Designing a minibinder against a MarR family regulator

The binder covers a mostly helical surface of its target, a MarR family DNA-binding transcriptional regulator from Burkholderiales. This surface combines a nonpolar, partly aromatic patch with several arginines and a loop carrying a proline and an aspartate.

Target sequence: MTSSTSSAASPVCTCFMVRSLSRKISQLYDDTLAPSGLRGTQFSLLVQARNAPDGPPTVSALAEQLHTDRTTMTRNLRTLQQAGFIDLVPGADARSRCVVVTPEGRARIREAAALWRQAQLRVRELCGSEQIGALESLVLGMLPVLETATQESAE

Starting binder, 92 residues: GEPPLTPAERERLKRRAFYLFTKHMGPPFAVVDPDEIDEDVFRRLRDESLAQAPPDRLPELREHLVLYYEGIVRGDDAALRELYRRLVALDQ

Computed backbone of the complex, before any changes:
């Protein structure tokens, strides 16, 4: 009773396990979305920026909402801007910039939406809807705790 | 009751309620522009959401879908306020 299940729990760390799962899920979404020309993270970014409740979000607010560091967010936004899907405009603060989804960006969201639904269904089909729901709940509970701890260490 | 919503207040409350609704009640609504959700689109999104939800979540989802329809699609201010209040409570 002691041996076979312990090898699946062998010395790989939590970080490795989460990163491995993230890579596999991301690959599934990217493959499914490929006909739209968007990767999964690009689609999520466009949707989050369009859906911001109080007008176009600042780059910093968007990065925080998507749990992405500023350097990675800046690179992602540059790619979407070059594709014509967003504009960066001055915010209320002279140092801040806001993300505006262009008409072409909104059209691309509409084109990609059906593919995104297929990816959502596929991951649930492969992994089980109940298990995916539980995973999502665990992630939502852990991210705020880790963000608080990381912010305290940096300053 | 509560004072009537101005058009600007209604628009802000709709945007906030929509954002929270997509966060708590189902991703199918998130990928559609809320200004494009008429009765036919709402019915499709409703049916998709209900098909995906676990059985133990269905009563709560149905109640929020009714409030979404009445508040956002039909423009009933009382339903919109109630929808928002419930969604904020879930966010805590």
């Amino acid at each position: 009773m002691t041996s076979s299940t312990s090898s699946a729990a062998s010395p790989v760390c939590t970080c490795f396990m989460v990163r491995s799962l993230s890579r596999k899920i991301s690959q599934l979404y990217d493959d499914t979305l490929a006909p739209s020309g968007l990767r999964g993270t690009q689609f999520s970014l466009l949707v989050q920026a369009r859906n911001a409740p109080d007008g176009p979000p600042t780059v910093s607010a968007l990065a925080e909402q998507l749990h992405t560091d500023r350097t990675t967010m800046t690179r992602n936004l540059r790619t979407l801007q070059q594709a014509g899907f967003i504009d960066l405009v001055p915010g209320a603060d002279a140092r801040s910039r806001c993300v505006v989804v262009t008409p072409e960006g909104r059209a691309r969201i509409r084109e990609a939406a059906a593919l995104w639904r297929q990816a959502q269904l596929r991951v649930r089909e492969l992994c089980g809807s109940e298990q995916i729901g539980a995973l999502e709940s665990l992630v939502l509970g852990m991210l705020p705790v880790l963000e608080t701890a990381t912010q305290e260490s940096a300053e | 009751g509560e004072p009537p919503l101005t058009p600007a207040e209604r628009e802000r409350l709709k945007r906030r309620a929509f954002y929270l609704f997509t966060k708590h009640m189902g991703p199918p609504f998130a990928v559609v522009d809320p200004d494009e959700i008429d009765e036919d689109v709402f019915r499709r999104l409703r049916d998709e959401s209900l098909a995906q939800a676990p059985p133990d979540r269905l009563p709560e989802l149905r109640e929020h879908l009714v409030l979404y329809y009445e508040g956002i699609v039909r423009g009933d201010d009382a339903a919109l306020r109630e929808l928002y209040r419930r969604l904020v409570a879930l966010d805590q």

At the start, the binder's helix 1 lies against the target loop at P53 and D54, and helix 2 covers target F43, A113 and W116. Binder E36 and E48 pair with target R110 and R117, respectively. All structures and binding outcomes here come from computation, not measurement. Each trial alters the working design, the best one so far, and substitutions always refer to the binder.

1. What do R15K, P28L and P55G do to binding? Result: Predicted binding improves, and all three enter the working design. In helix 2, P28 only grazes target R117, whereas L28 rests against both W116 and R117. K15 keeps the contact with target P53, G55 brushes target E130, and binder Q52 gains contact with target L121. Leucine's longer nonpolar side chain plausibly helps, though its effect is not isolated.

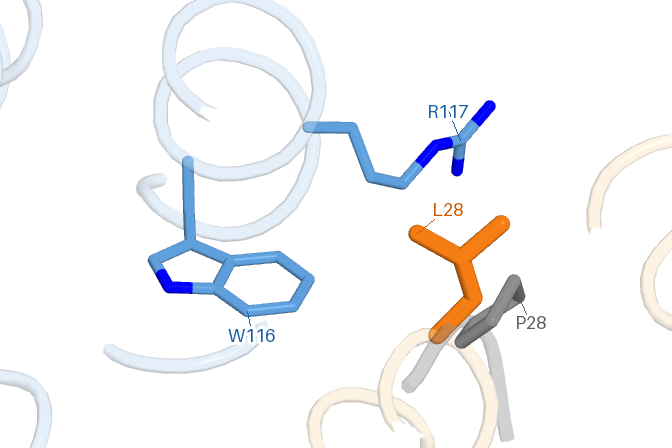
P28L beside target W116 and R117, with the old side chain gray, the new one orange and target residues blue. Only one of the repeated predictions is pictured each time, with dashes for its possible hydrogen bonds; the text goes by what most predictions agree on, which may be fewer bonds.

2. Is the R16H, V31L, D33W version a better binder than the working design? Result: No, it is predicted to be far poorer. H16 trades a salt bridge to target D54 for a hydrogen bond, and W33, in a loop, gives up the salt bridge to target R106. L31 stays on the nonpolar patch and reaches target R117, which binder L28 lets go. Lost charge pairing and crowding are both possible causes.

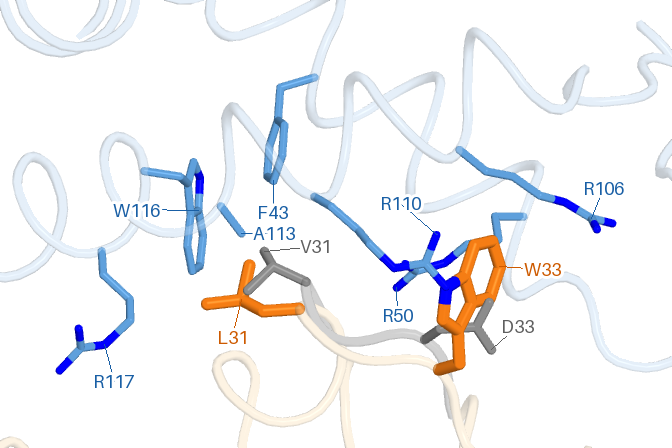
V31L and D33W with target F43, R50, R106, W116 and R117.

3. How does the Y19L, A30T variant stack up against the working design? Result: Far behind it in predicted binding. L19 in helix 1 still touches target P53 but has no hydroxyl to hydrogen-bond with target Q48. T30 preserves the backbone hydrogen bonds to target R50 and N51, while binder L28 loses target R117. The missing tyrosine bond may matter, as may threonine's poor fit in helices.

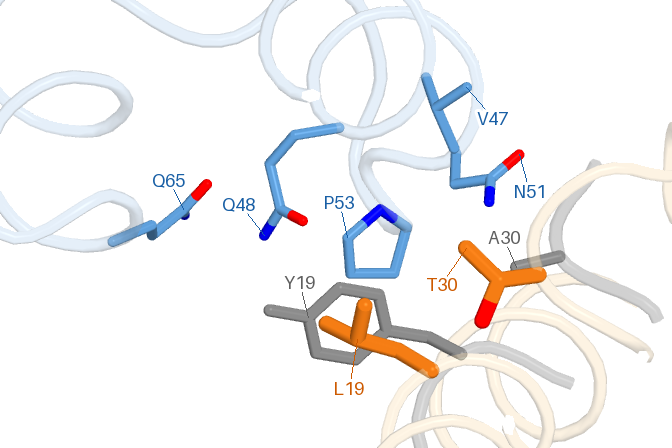
A30T and Y19L with target V47, Q48, N51 and P53.

4. How do A30F, D33N and P34I affect binding? Result: Modelled binding is greatly impaired. F30 lies against target V47 and Q48, but the backbone bond to target R50 now comes from binder V31 instead. Neutral N33 cannot keep the salt bridge to target R106, and I34 makes no lasting contact. The added nonpolar surface apparently fails to offset the changes in the loop.

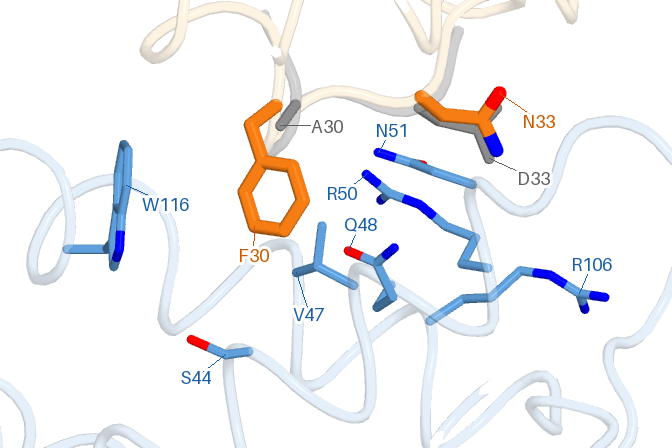
A30F and D33N with target V47, Q48, R50, N51 and R106.

5. Do R44E and L87G make a better binder? Result: Yes, predicted binding is stronger, and both are kept. R44 in helix 3 holds a positive charge near target R117, and E44 turns that repulsion into a salt bridge. Binder V31 also gains contact with that arginine. Position 87 has no steady target contact before or after, so the charge reversal is the likelier explanation.

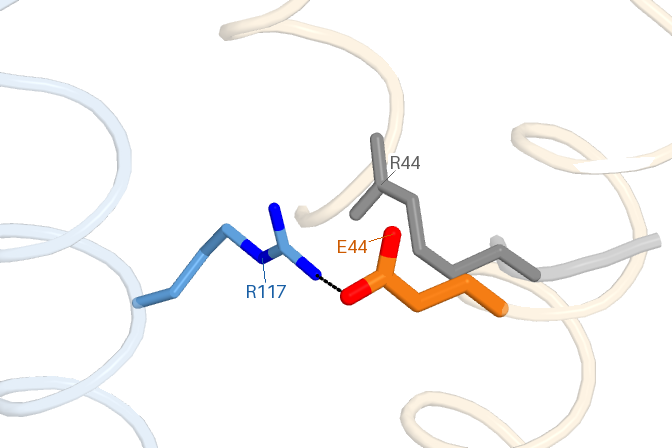
R44E with target R117.

6. Where does the D56E, R62Q, H64F variant stand against the working design? Result: Roughly level in predicted binding, so it is not adopted. All three sit in helix 4. E56 avoids the close approach of D56 to the like-charged target E130, while positions 62 and 64 stay off the interface. Any relief may be cancelled as binder Y19 loses its bond to target Q48 and binder P54 leaves target S129.

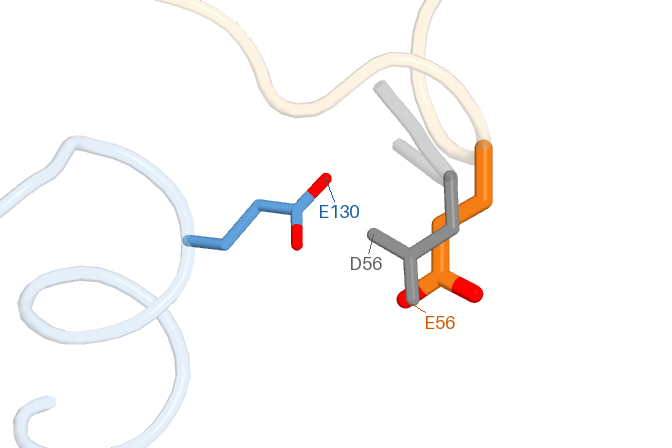
D56E with target E130.

7. What happens to binding with L20K, Q52R and D56R? Result: It is predicted to weaken. Q52 in helix 3 nestles against target L121 and R124 and makes a backbone hydrogen bond to S129. R52 retains only target R124, placing positive charge beside positive charge, a plausible penalty. Neither K20 nor R56 engages the target, and binder L28 and V31 lose some packing.

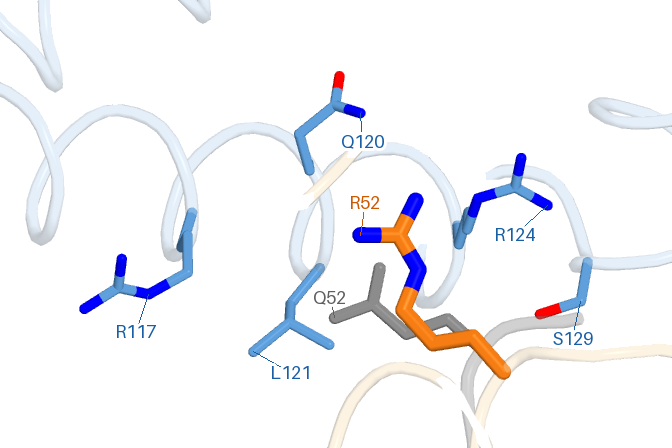
Q52R with target L121, R124 and S129.

8. Does the K15Y, R16N version bind better than the working design? Result: No, it is expected to bind far more weakly. Y15 loses the contact with target P53. N16 touches that proline and hydrogen-bonds to its backbone, but forfeits the salt bridge to target D54. Binder P54 also leaves target S129 and E130. Long, positive side chains seem better suited to this acidic target loop.

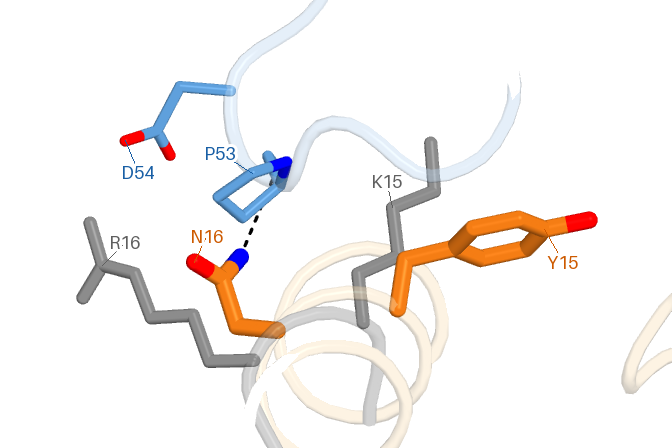
R16N and K15Y with target P53 and D54.

9. How does the V32Q, E48W, P54T variant compare with the working design? Result: Behind it in computed binding. W48 exchanges the salt bridge with target R117 for packing against L121, and T54 loses proline's contacts with target S129 and E130. Helices 1 and 2 shed contacts too. Q32 makes a backbone hydrogen bond to target R50, apparently too little to compensate.

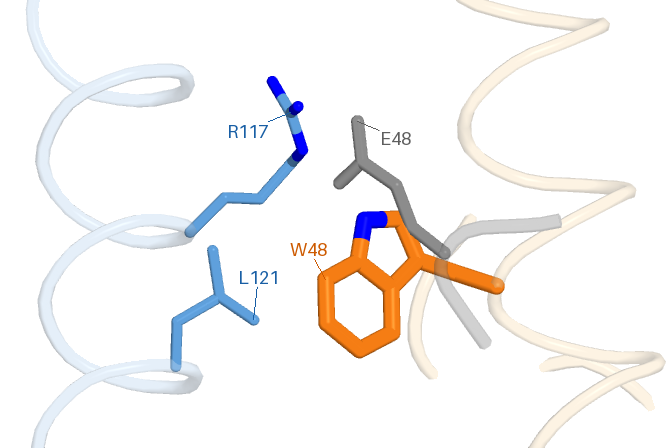
E48W with target R117 and L121.

10. What is the effect of K15Y, Y19Q and G55A? Result: Predicted binding falls sharply. This time Y15 does lie against target N51 and P53, but Q19 only skims target Q48 and P53, losing tyrosine's hydrogen bond and ring packing. A55 loses the backbone bond to target E130. Together with trial 3, this suggests that position 19 benefits from both ring and hydroxyl.

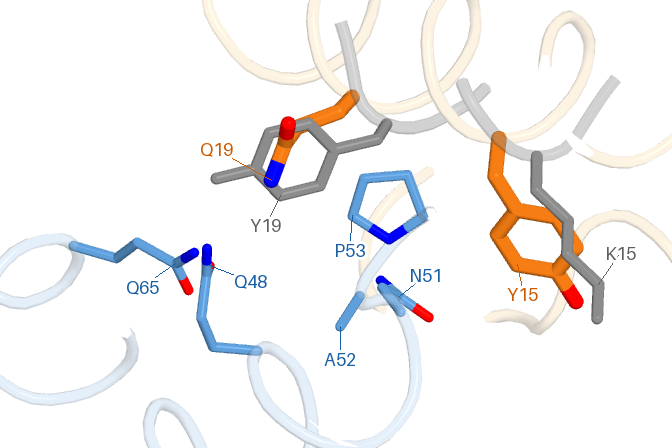
Y19Q and K15Y with target Q48, N51 and P53.

11. Is the binder better with A30Q, V31Y and G55R? Result: No, it is modelled as much poorer. Y31 keeps target F43 and W116 but swaps A113 and R117 for V47, and the binder shifts position. Q30 hydrogen-bonds to target Q48 while binder Y19 stops doing so, and R55 loses the backbone bond to target E130. Tyrosine may be too large for the space valine fills.

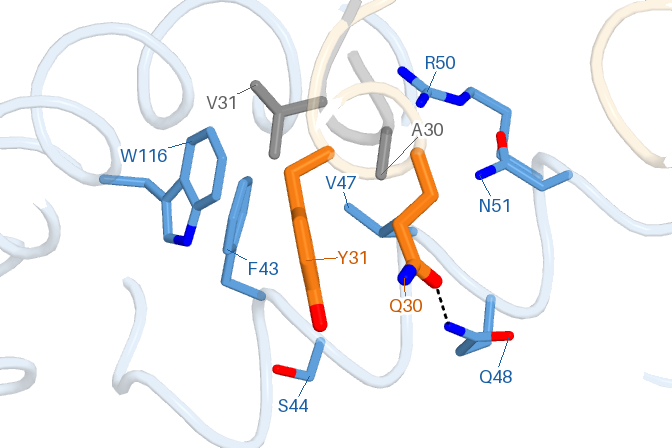
V31Y and A30Q with target F43, V47, Q48 and W116.

12. How does the V31F, P54Y variant measure up to the working design? Result: Far behind it in predicted binding. V31 normally sits among target F43, A113, W116 and R117, and binder P54 against target S129 and E130. The variant cannot be placed reliably on the target, so its contacts offer no explanation. Excess bulk at position 31 would fit trials 2 and 11.

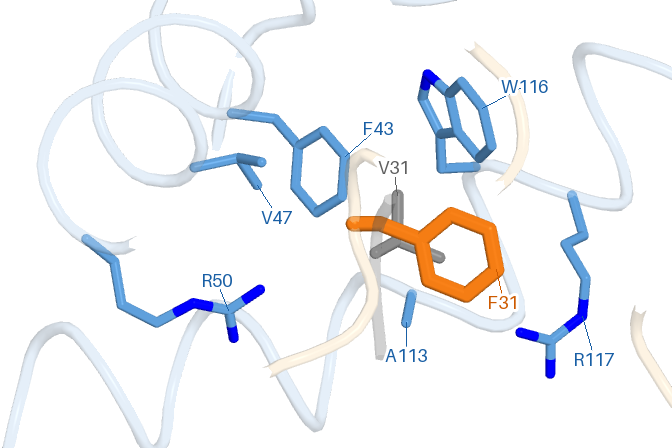
V31F with target F43, A113, W116 and R117.

13. What do P27V, A30K and G55Y do to binding? Result: Predicted binding improves, and all three are carried forward. V27 settles against target W116, which proline only brushes. K30 adds contact with target V47, probably through its hydrocarbon stem, and keeps its backbone bonds. Y55 retains the backbone bond to target E130, while nearby binder R57 gains packing against target G133 and a salt bridge to E136. The benefit could come from either region or both.

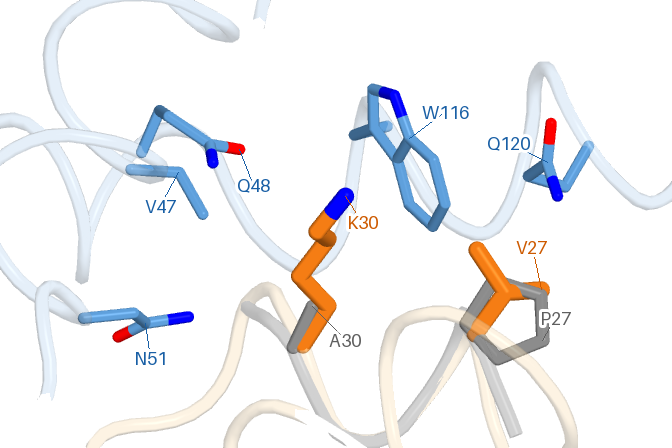
A30K and P27V with target V47, N51 and W116.

14. Do R12K and Q52W give a better binder than the working design? Result: No, it is predicted to be poorer. K12 in helix 1 only just reaches target D54. W52 preserves glutamine's contacts and adds target E125, but binder L28 loses its hold on target W116. The local contacts do not explain the decline, though that loss in helix 2 might.

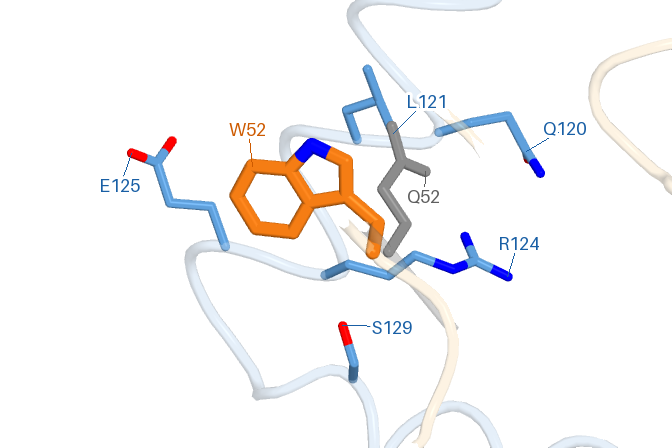
Q52W with target L121, R124, E125 and S129.

15. How does the K30N, E48Q variant stack up? Result: Far behind the working design in modelled binding. N30 keeps the same partners as lysine. The neutral glutamine at binder position 48, however, cannot form a salt bridge with target R117, and binder E44 and V31 also lose that arginine. Since glutamine is about the size of glutamate, the missing charge is a likely cause.

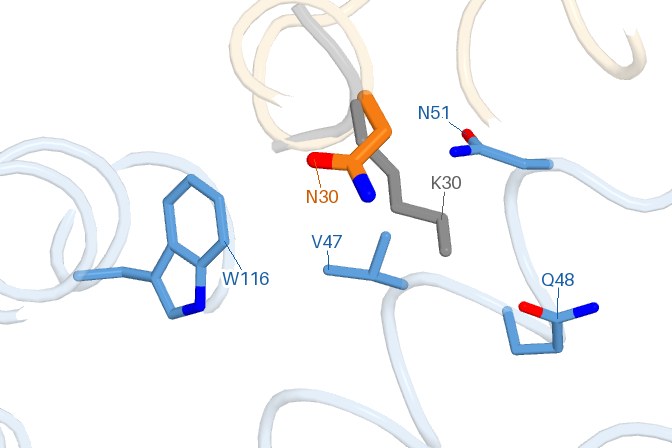
K30N with target V47, Q48, N51 and W116.

16. How does binding respond to K30Q, Q52S and Y55G? Result: It is predicted to be impaired. All three positions keep their backbone hydrogen bonds, but the short S52 no longer reaches target L121 and R124. Q30 gains target W116 as binder V27 loses it, and binder Y19 and R57 each drop a hydrogen bond. Backbone bonding alone seems insufficient to preserve the fit.

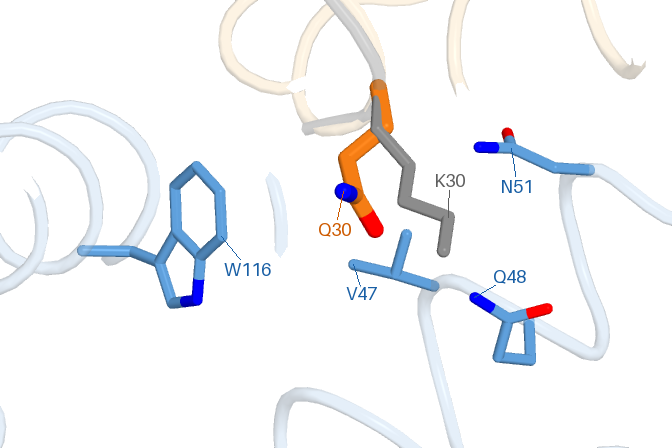
K30Q with target V47, Q48, N51 and W116.

17. Is the E44D, R57V version the better binder? Result: No, its expected binding is weaker. D44 keeps the negative charge but appears too short to reach target R117. V57 loses all of arginine's contacts, including the salt bridge to target E136 and hydrogen bonds to S137 and the G133 backbone. Binder D33 also parts from target R106. Reach probably matters alongside charge.

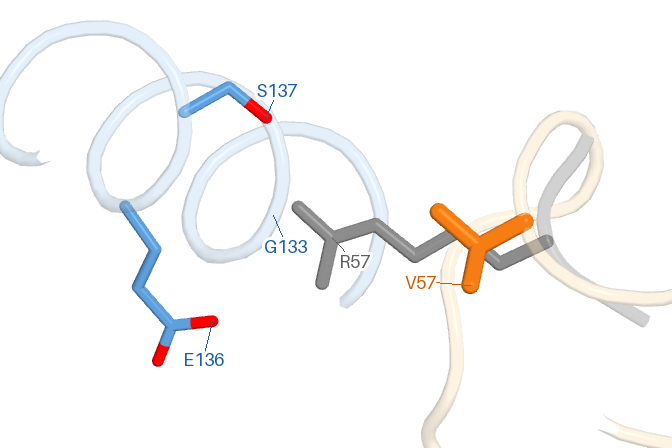
R57V with target G133, E136 and S137.

18. Where do E36Q, E48H and Q52V leave the binder relative to the working design? Result: Far behind in predicted binding. Q36, in a loop, loses the salt bridge to target R110, and H48 loses the one to target R117. V52 retains glutamine's partners, while binder K15, Y19 and V31 lose contacts. Removing acids that face arginines is the most plausible cost.

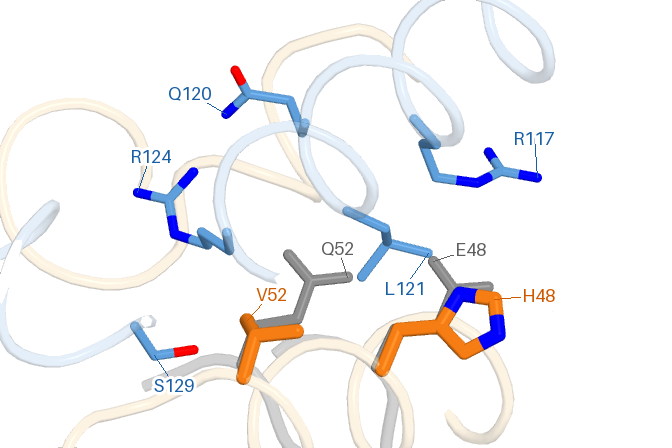
Q52V and E48H with target R117, L121, R124 and S129.

The best design overall comes from trial 13 and carries R15K, P27V, P28L, A30K, R44E, P55Y (by way of glycine) and L87G. It is predicted to bind far better than the start, and its interface is modelled with confidence.

Final sequence: GEPPLTPAERERLKKRAFYLFTKHMGVLFKVVDPDEIDEDVFRELRDESLAQAPYDRLPELREHLVLYYEGIVRGDDAALRELYRRGVALDQ

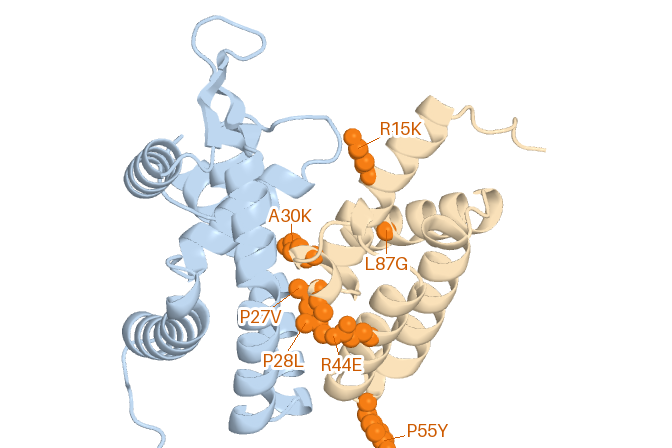
The final complex, with the target pale blue, the binder pale orange and side chains that differ from the start as orange spheres.

The predictions favor a binder with compact nonpolar packing and well-matched charges, although no substitution is tested alone. In helix 2, V27, L28 and V31 gather around target W116, with V31 also meeting target F43 and A113. K30 covers target V47 while its backbone bonds to target R50 and N51. Acids suit the target's arginines: binder D33 for R106, E36 for R110, and both E44 and E48 for R117.

Elsewhere, the predictions favor positive K15 and R16 at the target's P53 and D54 loop, a tyrosine at position 19 bonding to target Q48, a glutamine at 52 against target L121 and R124, and an arginine at 57 reaching target E136. They disfavor designs that enlarge binder V31, replace Y19 or Q52, neutralize or shorten the paired acids, or put positive charge beside target R117 or R124.